Engineer: The surface our minibinder covers is a largely nonpolar stretch of strands and neighboring loops on a Nudix hydrolase domain-containing protein from Actinomycetes.

The target sequence is MDHLARPVSGVGVVLRRDDGRVAIGHRVTAGETPSWSFPGGHLEGAEAPVRTALRELAEETGVVATTGTLFAVCVRTAGSGVTFAVHVPAPAGAELAVTEPHAVDAWTWADPDDLPEPLFAHTAAVQHAWRSPGVQLAGWDLHAVAGGVALDR

The starting binder, 65 residues long, is MKHRALDLLSDEEIEVEVPDEILKGKGAKQIEGDDYRILIYKDPKGKSVLLILDEDDNVIAYLEI

Modelled complex:
Amino acid sequence: MDHLARPVSGVGVVLRRDDGRVAIGHRVTAGETPSWSFPGGHLEGAEAPVRTALRELAEETGVVATTGTLFAVCVRTAGSGVTFAVHVPAPAGAELAVTEPHAVDAWTWADPDDLPEPLFAHTAAVQHAWRSPGVQLAGWDLHAVAGGVALDR
Amino acid sequence: MKHRALDLLSDEEIEVEVPDEILKGKGAKQIEGDDYRILIYKDPKGKSVLLILDEDDNVIAYLEI
Repeated sequence: MDHLARPVSGVGVVLRRDDGRVAIGHRVTAGETPSWSFPGGHLEGAEAPVRTALRELAEETGVVATTGTLFAVCVRTAGSGVTFAVHVPAPAGAELAVTEPHAVDAWTWADPDDLPEPLFAHTAAVQHAWRSPGVQLAGWDLHAVAGGVALDR
Repeated sequence: MKHRALDLLSDEEIEVEVPDEILKGKGAKQIEGDDYRILIYKDPKGKSVLLILDEDDNVIAYLEI
């Protein structure tokens, strides 16, 4: 009987409001210590990460956005984990809805340099790739996307 | 060997040349999902490349990182 390890590959969404605050949710997944995470989800097939980000954003928060920018890939140095980091400008007047309370039971708009703790590890990697480009983060290889648009800080 | 893949940045199909040893996971970091693999490697020009392969080991997606 063989059970393959199931690596986590997905997107982390920096949904950014005009005032610079970002959406962050209180992750309450059973069996895990609660933590705060950006919107996100798993890639489905060969779906482009921006499409995944927009789809998951709508599913998790109700926010419908039409554009995003892939700006980083965060790769765990041990084991298997990849998060594609996508910036999405929040539509004017966007309101965050709790659509999946078994997984995320609250949303808030937070200062990206003062996010609530503890952070989900993949969210911390995305935040670091965004806010501290070029600086090493233990446990992660962080890659800026070549030819992509640098995310304005 | 040349492959046709979705460029994850441009959302357009492109032609990608991938050495056979990379497709077998030699010289690449390999991340396995349920029905796909992700390979990350440096190409001969020194740029880092991410590929997604399907269950049949077809290269279906590409990203320069």

Analyst: All structures and effects here are computed, not measured by experiment. Each mutant is compared with the template, the best design up to that point.

Engineer: What happens with phenylalanine in place of the binder's Leu6 and isoleucine in place of Leu50?

Analyst: The pair is predicted to impair binding severely, leaving no reliable pose. In the template, Leu6 only grazes the target's Ala46, while Leu50 rests against its Phe84. Branching near the backbone may spoil that fit, but neither substitution is isolated.

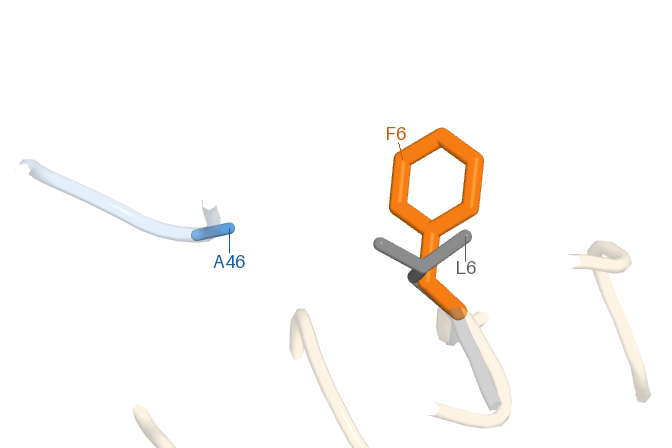
Phenylalanine in place of Leu6 near the target's Ala46, overlaid on the template's pose, with the old side chain gray, the new one orange and target residues blue. Here and below, any dashes link polar atoms that lie close in one sampled model; only those that persist from model to model count as bonds in the text.

Engineer: And tyrosine in place of Leu50, alone?

Analyst: The predicted effect is strongly negative, again with no dependable pose. A large ring with a polar tip probably cannot fit where leucine meets the target's Phe84.

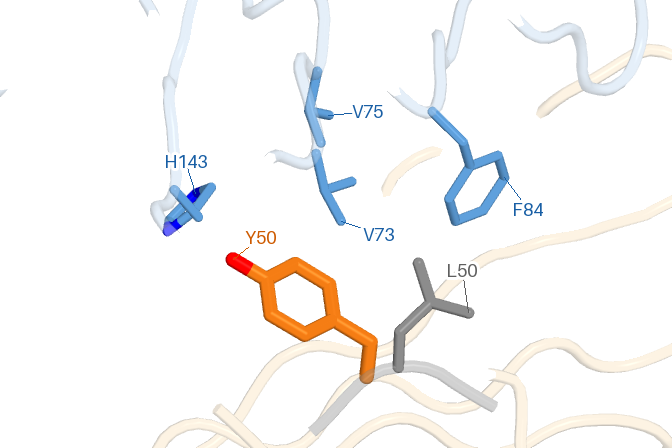
Tyrosine in place of Leu50, with the target's Val73, Val75, Phe84 and His143.

Engineer: What about arginine in place of Leu6 and tyrosine in place of Leu9?

Analyst: Predicted binding is about the same, so the template stays. Arginine skims the target's Ala46 as leucine does, and tyrosine keeps the contact with Val145 while trading Gly147 for Gly148. A few contacts appear elsewhere, to no net benefit.

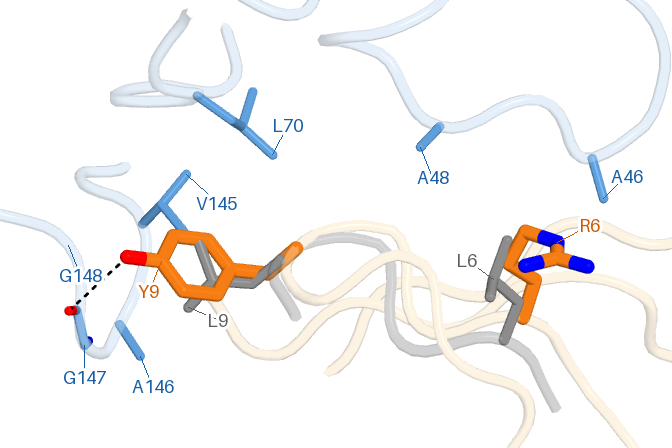
Arginine in place of Leu6 and tyrosine in place of Leu9, with the target's Ala46, Val145, Gly147 and Gly148.

Engineer: Alanine in place of Glu32, with aspartate in place of Glu64?

Analyst: The predicted effect is neutral. Glu32 hardly reaches the target's Pro7, so alanine gives up little. Aspartate loses the packing against the target's Ala146 but keeps the hydrogen bond to it, which joins two backbones and needs no particular side chain.

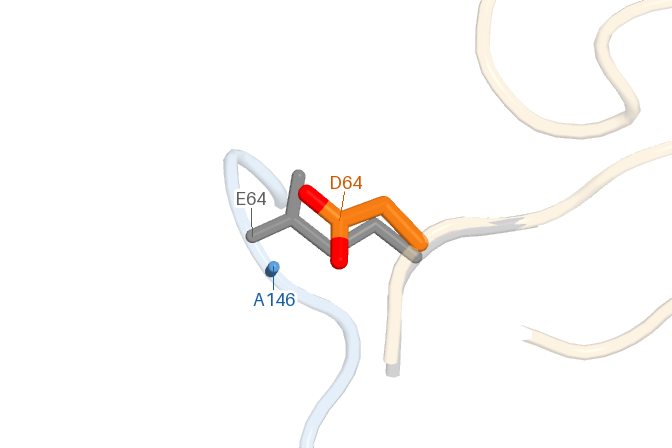
Aspartate in place of Glu64, with the target's Ala146.

Engineer: How does isoleucine in place of Leu8 fare?

Analyst: It is predicted to impair binding. This loop residue keeps the target's Pro49 but exchanges Ala48 for Phe84, and the binder shifts. Despite some new contacts, Leu9 leaves the target's Val145, and Lys29 loses Val75 and its hydrogen bond to the Arg76 backbone. Shape seems to matter, since the two side chains are isomers.

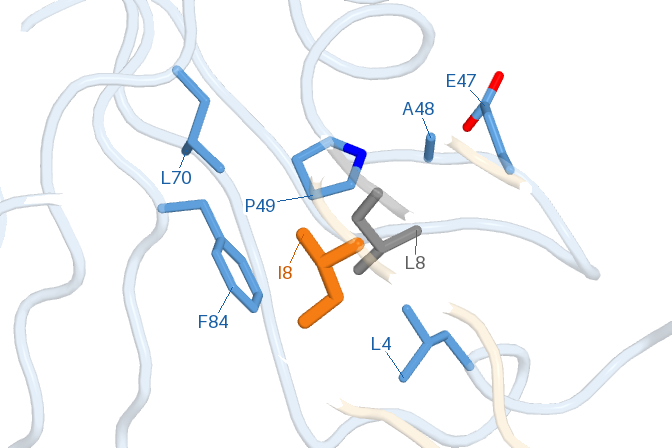
Isoleucine in place of Leu8, with the target's Ala48, Pro49 and Phe84.

Engineer: Asparagine in place of Leu63?

Analyst: That is predicted to impair binding greatly, and no trustworthy pose emerges. Leu63 lies against the target's Leu70 and Val145. Asparagine is similar in size, but these nonpolar neighbors probably leave its amide without hydrogen-bond partners.

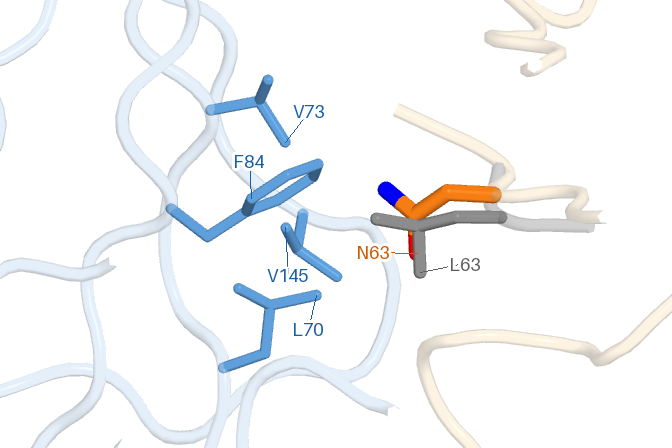
Asparagine in place of Leu63, with the target's Leu70, Val73, Phe84 and Val145.

Engineer: What of phenylalanine in place of Leu9 and proline in place of Leu63?

Analyst: The predicted effect is heavily negative, with no credible pose. Both leucines touch the target's Val145. Proline is the likelier cause, since it disrupts strands and position 9 accepts a ring in the tyrosine mutant, but that is an inference.

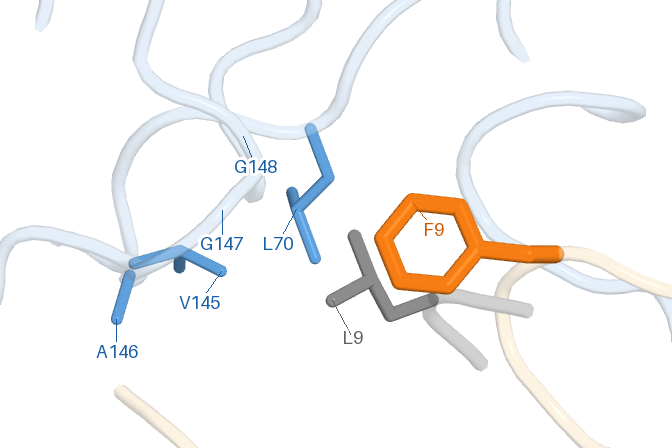
Phenylalanine in place of Leu9, with the target's Leu70, Val145 and Gly147.

Engineer: Serine in place of Leu50?

Analyst: Serine is predicted to impair binding drastically, and the pose becomes uncertain. It is probably too small and polar to cover the target's Phe84. With larger, smaller and differently branched replacements all faring badly, this position seems to need leucine's shape.

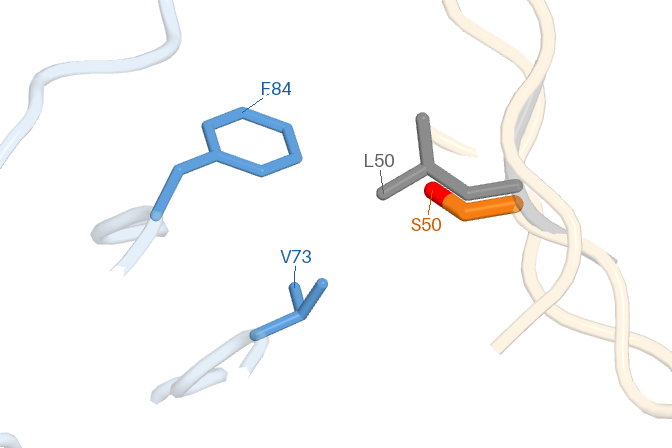
Serine in place of Leu50, with the target's Val73 and Phe84.

Engineer: How about phenylalanine in place of Leu8 and asparagine in place of Asp34?

Analyst: This mutant is predicted to improve binding and becomes the template. Phe8 keeps the target's Ala48 and Pro49 and also reaches Leu43 and Phe84, while the binder's Leu6 and Asp11 gain contacts nearby. Asn34 gives up a salt bridge to the target's Arg6 and just brushes Pro7. The ring plausibly fills a nonpolar hollow, though the credit cannot be divided.

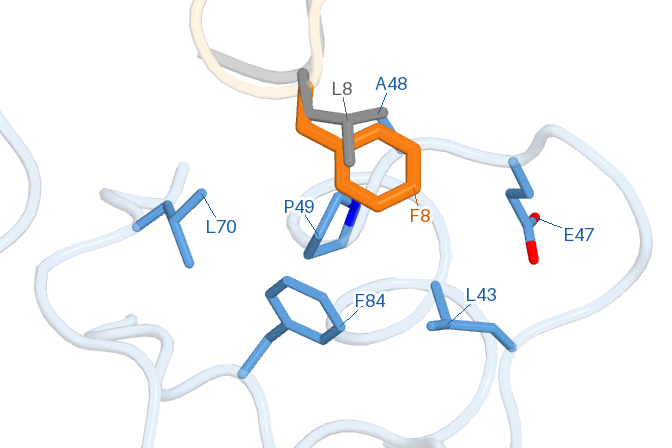
Phenylalanine in place of Leu8, with the target's Leu43, Ala48, Pro49 and Phe84.

Engineer: Tyrosine in place of Gly33, and tyrosine in place of Ile38?

Analyst: The predicted effect is positive, and both are carried forward. Where glycine scarcely meets the target's Pro7, Tyr33 lies against Ser80 and Gly81. Tyr38 keeps the packing on the target's Val82 and adds a hydrogen bond to the Val8 backbone. The binder's Ile40 also gains His143, and Leu50 gains Val73. Together the rings probably cover surface that smaller residues leave open.

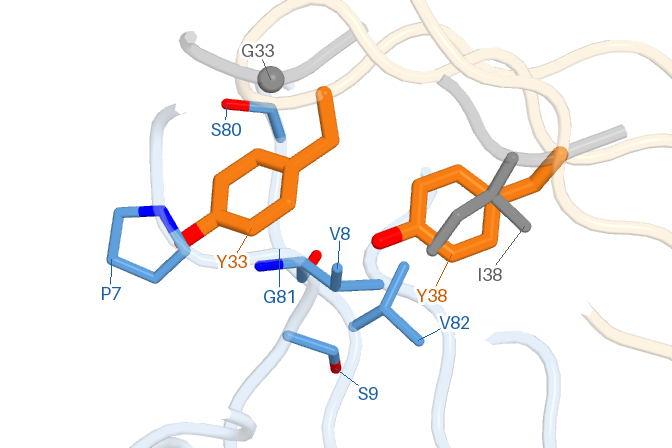
Tyrosines in place of Gly33 and Ile38, with the target's Val8, Ser80, Gly81 and Val82.

Engineer: What about histidine in place of Tyr33 and asparagine in place of Ile40?

Analyst: Together they are predicted to impair binding. Histidine loses tyrosine's packing on the target's Ser80 and Gly81, making only glancing contacts, and asparagine nearly lets go of His143. The binder's Leu50 also loses Val73. Both replacements are more polar and seem to pack less well, so either could be responsible.

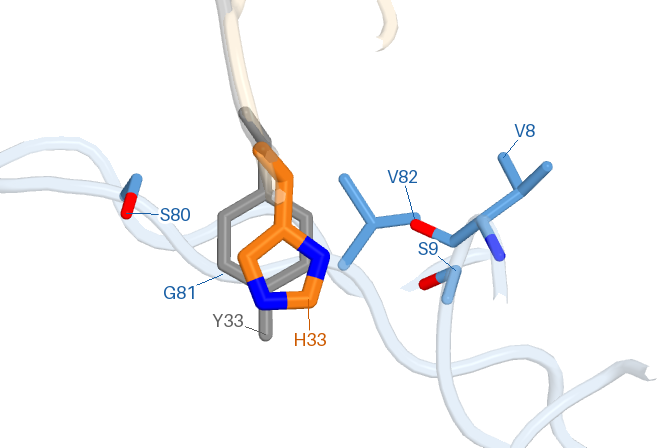
Histidine in place of Tyr33, with the target's Val8, Ser9, Ser80 and Gly81.

Engineer: Phenylalanine in place of His3?

Analyst: Predicted binding is essentially unchanged. Neither side chain makes steady contact with the target. The binder's Leu50 loses its packing on Val73 and Phe84, and the contacts do not explain why that costs nothing.

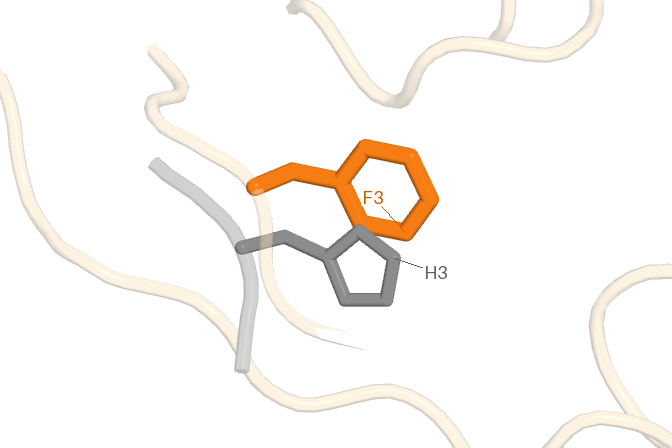
Phenylalanine in place of His3, with no target residue close enough to draw.

Engineer: And phenylalanine in place of Tyr38?

Analyst: It is predicted to improve binding, giving a new template. Removing the hydroxyl sacrifices the hydrogen bond to the target's Val8 backbone, but the ring now packs against Val8 as well as Val82. The binder's Asp35 also gains a salt bridge to Arg6. Between two valines, snug nonpolar contact is apparently worth more than that hydrogen bond.

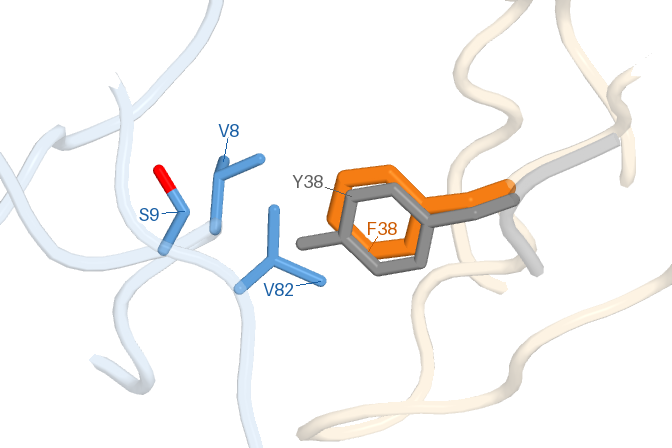
Phenylalanine in place of Tyr38, with the target's Val8, Ser9 and Val82.

Engineer: Glycine in place of Phe8, with lysine in place of Asn34?

Analyst: The predicted effect is sharply negative. Glycine vacates the hollow formed by the target's Leu43, Ala48, Pro49 and Phe84. In the current template, Asn34 hydrogen-bonds to the target's Arg6 and the Pro7 backbone, whereas lysine holds no steady contact, perhaps repelled by the arginine. Both losses may contribute.

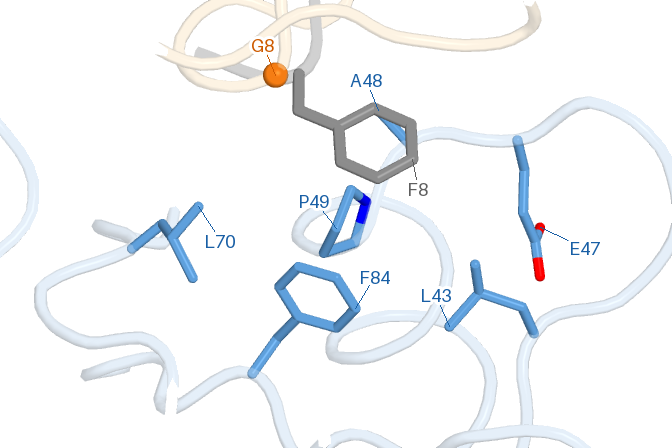
Glycine in place of Phe8, with the target's Leu43, Ala48, Pro49 and Phe84.

Engineer: What about phenylalanine in place of Tyr33 and isoleucine in place of Phe38?

Analyst: The combination is predicted to impair binding. Tyr33 now spans the target's Val8, Ser9, Ser80 and Gly81, while phenylalanine meets only Pro7 and Ser9. Isoleucine keeps Val82 but loses Val8. Both positions thus withdraw from Val8, which may explain the result, though other contacts rearrange too.

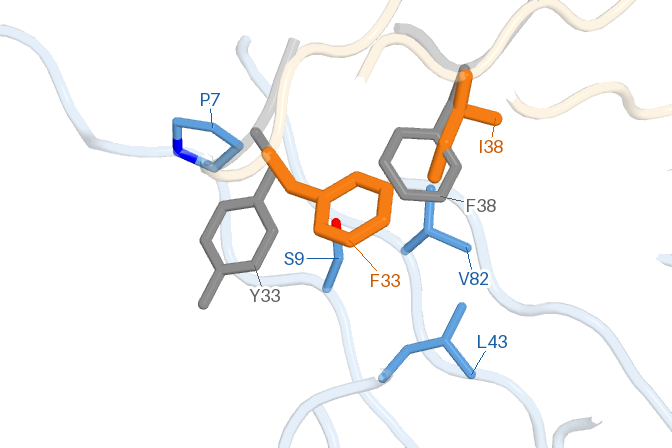
Phenylalanine in place of Tyr33 and isoleucine in place of Phe38, with the template overlaid on the new pose near the target's Pro7, Ser9, Leu43 and Val82.

Engineer: Glutamate in place of Asp35?

Analyst: It makes no appreciable difference to predicted binding and is not kept. Glutamate preserves the salt bridge to the target's Arg6 and adds some packing against it, suggesting that either acid serves.

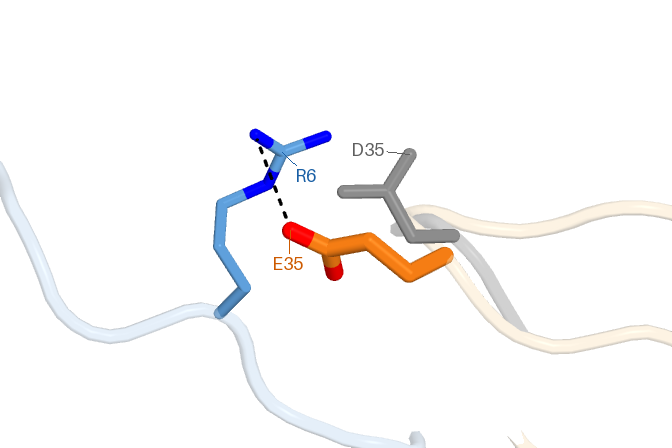
Glutamate in place of Asp35, with the target's Arg6.

Engineer: How does phenylalanine in place of Leu63 do?

Analyst: It is predicted to impair binding by a wide margin. The ring keeps the target's Leu70 and Val145 but trades Phe84 for Val73. The binder's Leu50 also loses Phe84, and Glu64 loses its packing and backbone hydrogen bond with Ala146. The extra bulk may push this strand away.

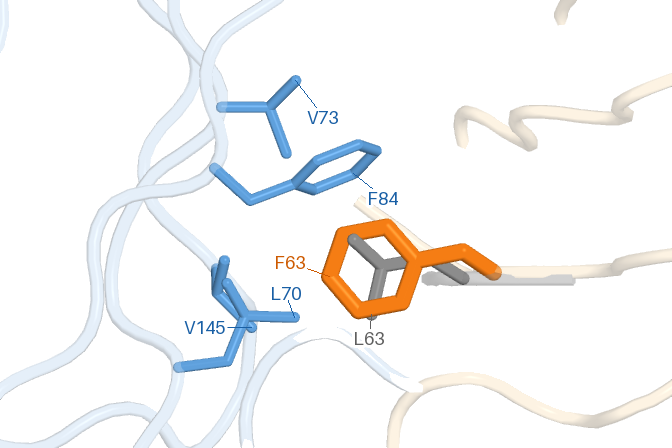
Phenylalanine in place of Leu63, with the target's Leu70, Val73, Phe84 and Val145.

Engineer: And leucine in place of Ile60, together with phenylalanine in place of Leu63?

Analyst: The predicted effect is again strongly negative. Position 60 loses its faint touch on the target's Ala46. Phe63 keeps all of leucine's partners and adds Val73, yet the binder's Leu6, Asp11 and Asn34 lose contacts. Since Phe63 alone fares badly, it is the probable cause, and touching more residues need not mean fitting better.

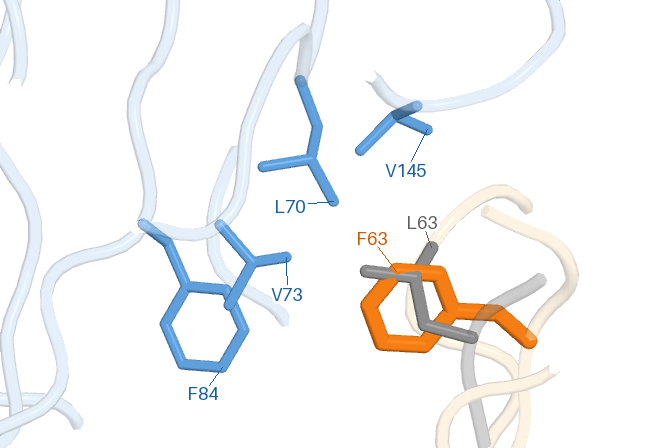
Phenylalanine in place of Leu63 in the double mutant, with the target's Leu70, Val73, Phe84 and Val145.

Engineer: Isoleucine in place of Phe8, with aspartate in place of Asn34?

Analyst: These are predicted to impair binding substantially. Isoleucine retains the target's Pro49 and Phe84 but misses Leu43 and Ala48, echoing its earlier poor showing. Aspartate makes no steady contact, although it pairs with the target's Arg6 in the starting design, and the binder's Asp35 loses its own salt bridge there. The neighboring acids may interfere with each other, but the substitutions are not separated.

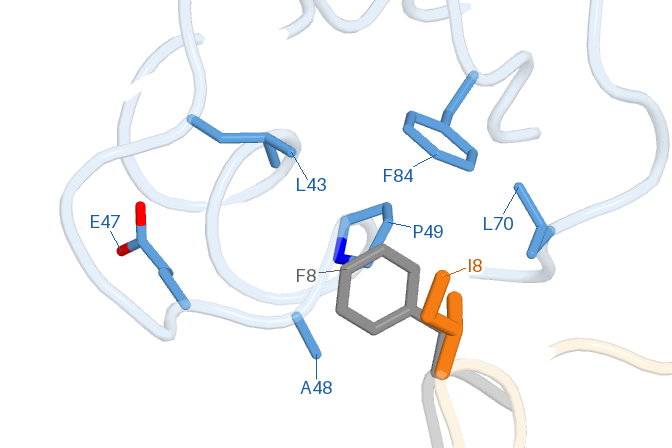
Isoleucine in place of Phe8, with the target's Leu43, Ala48, Pro49 and Phe84.

Engineer: Which design comes out best overall?

Analyst: The template carrying Phe8, Tyr33, Asn34 and Phe38. It is predicted to bind far better than the starting design, with a confidently modelled interface.

Its sequence is MKHRALDFLSDEEIEVEVPDEILKGKGAKQIEYNDYRFLIYKDPKGKSVLLILDEDDNVIAYLEI

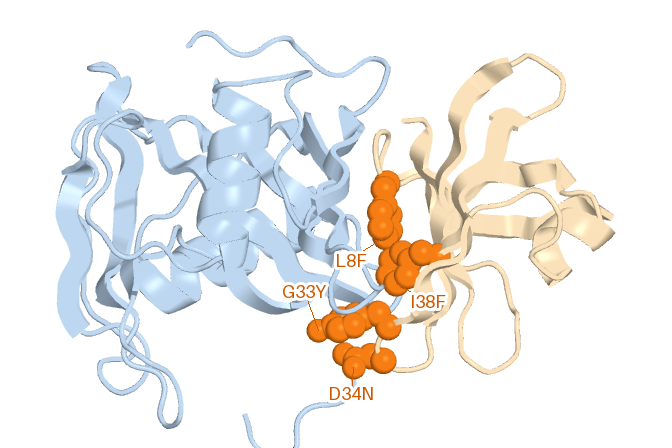
The final complex, with the target pale blue, the binder pale orange and the side chains that differ from the start as orange spheres.

Engineer: So what does this target want from a binder?

Analyst: The predictions favor aromatic rings where there is room and leucines where the fit seems tight. That means phenylalanine at binder position 8, against the target's Leu43, Ala48, Pro49 and Phe84, and at 38, against Val8 and Val82, with tyrosine at 33 reaching Ser80 and Gly81. Leu50 and Leu63 cover the nonpolar patch around the target's Phe84, and Ile40 meets His143.

Around that core, the favored design has asparagine at 34 and an acid at 35 facing the target's Arg6, salt bridges from Asp11 to the target's Arg51 and from Lys29 to its Asp141, and a backbone hydrogen bond from position 64 to Ala146. Positions 3 and 32 look tolerant.

The predictions argue against polar or bulkier residues at 50 and 63, and against isoleucine or glycine at 8. They also favor leaving the hydroxyl off the ring at 38, even at the price of a hydrogen bond.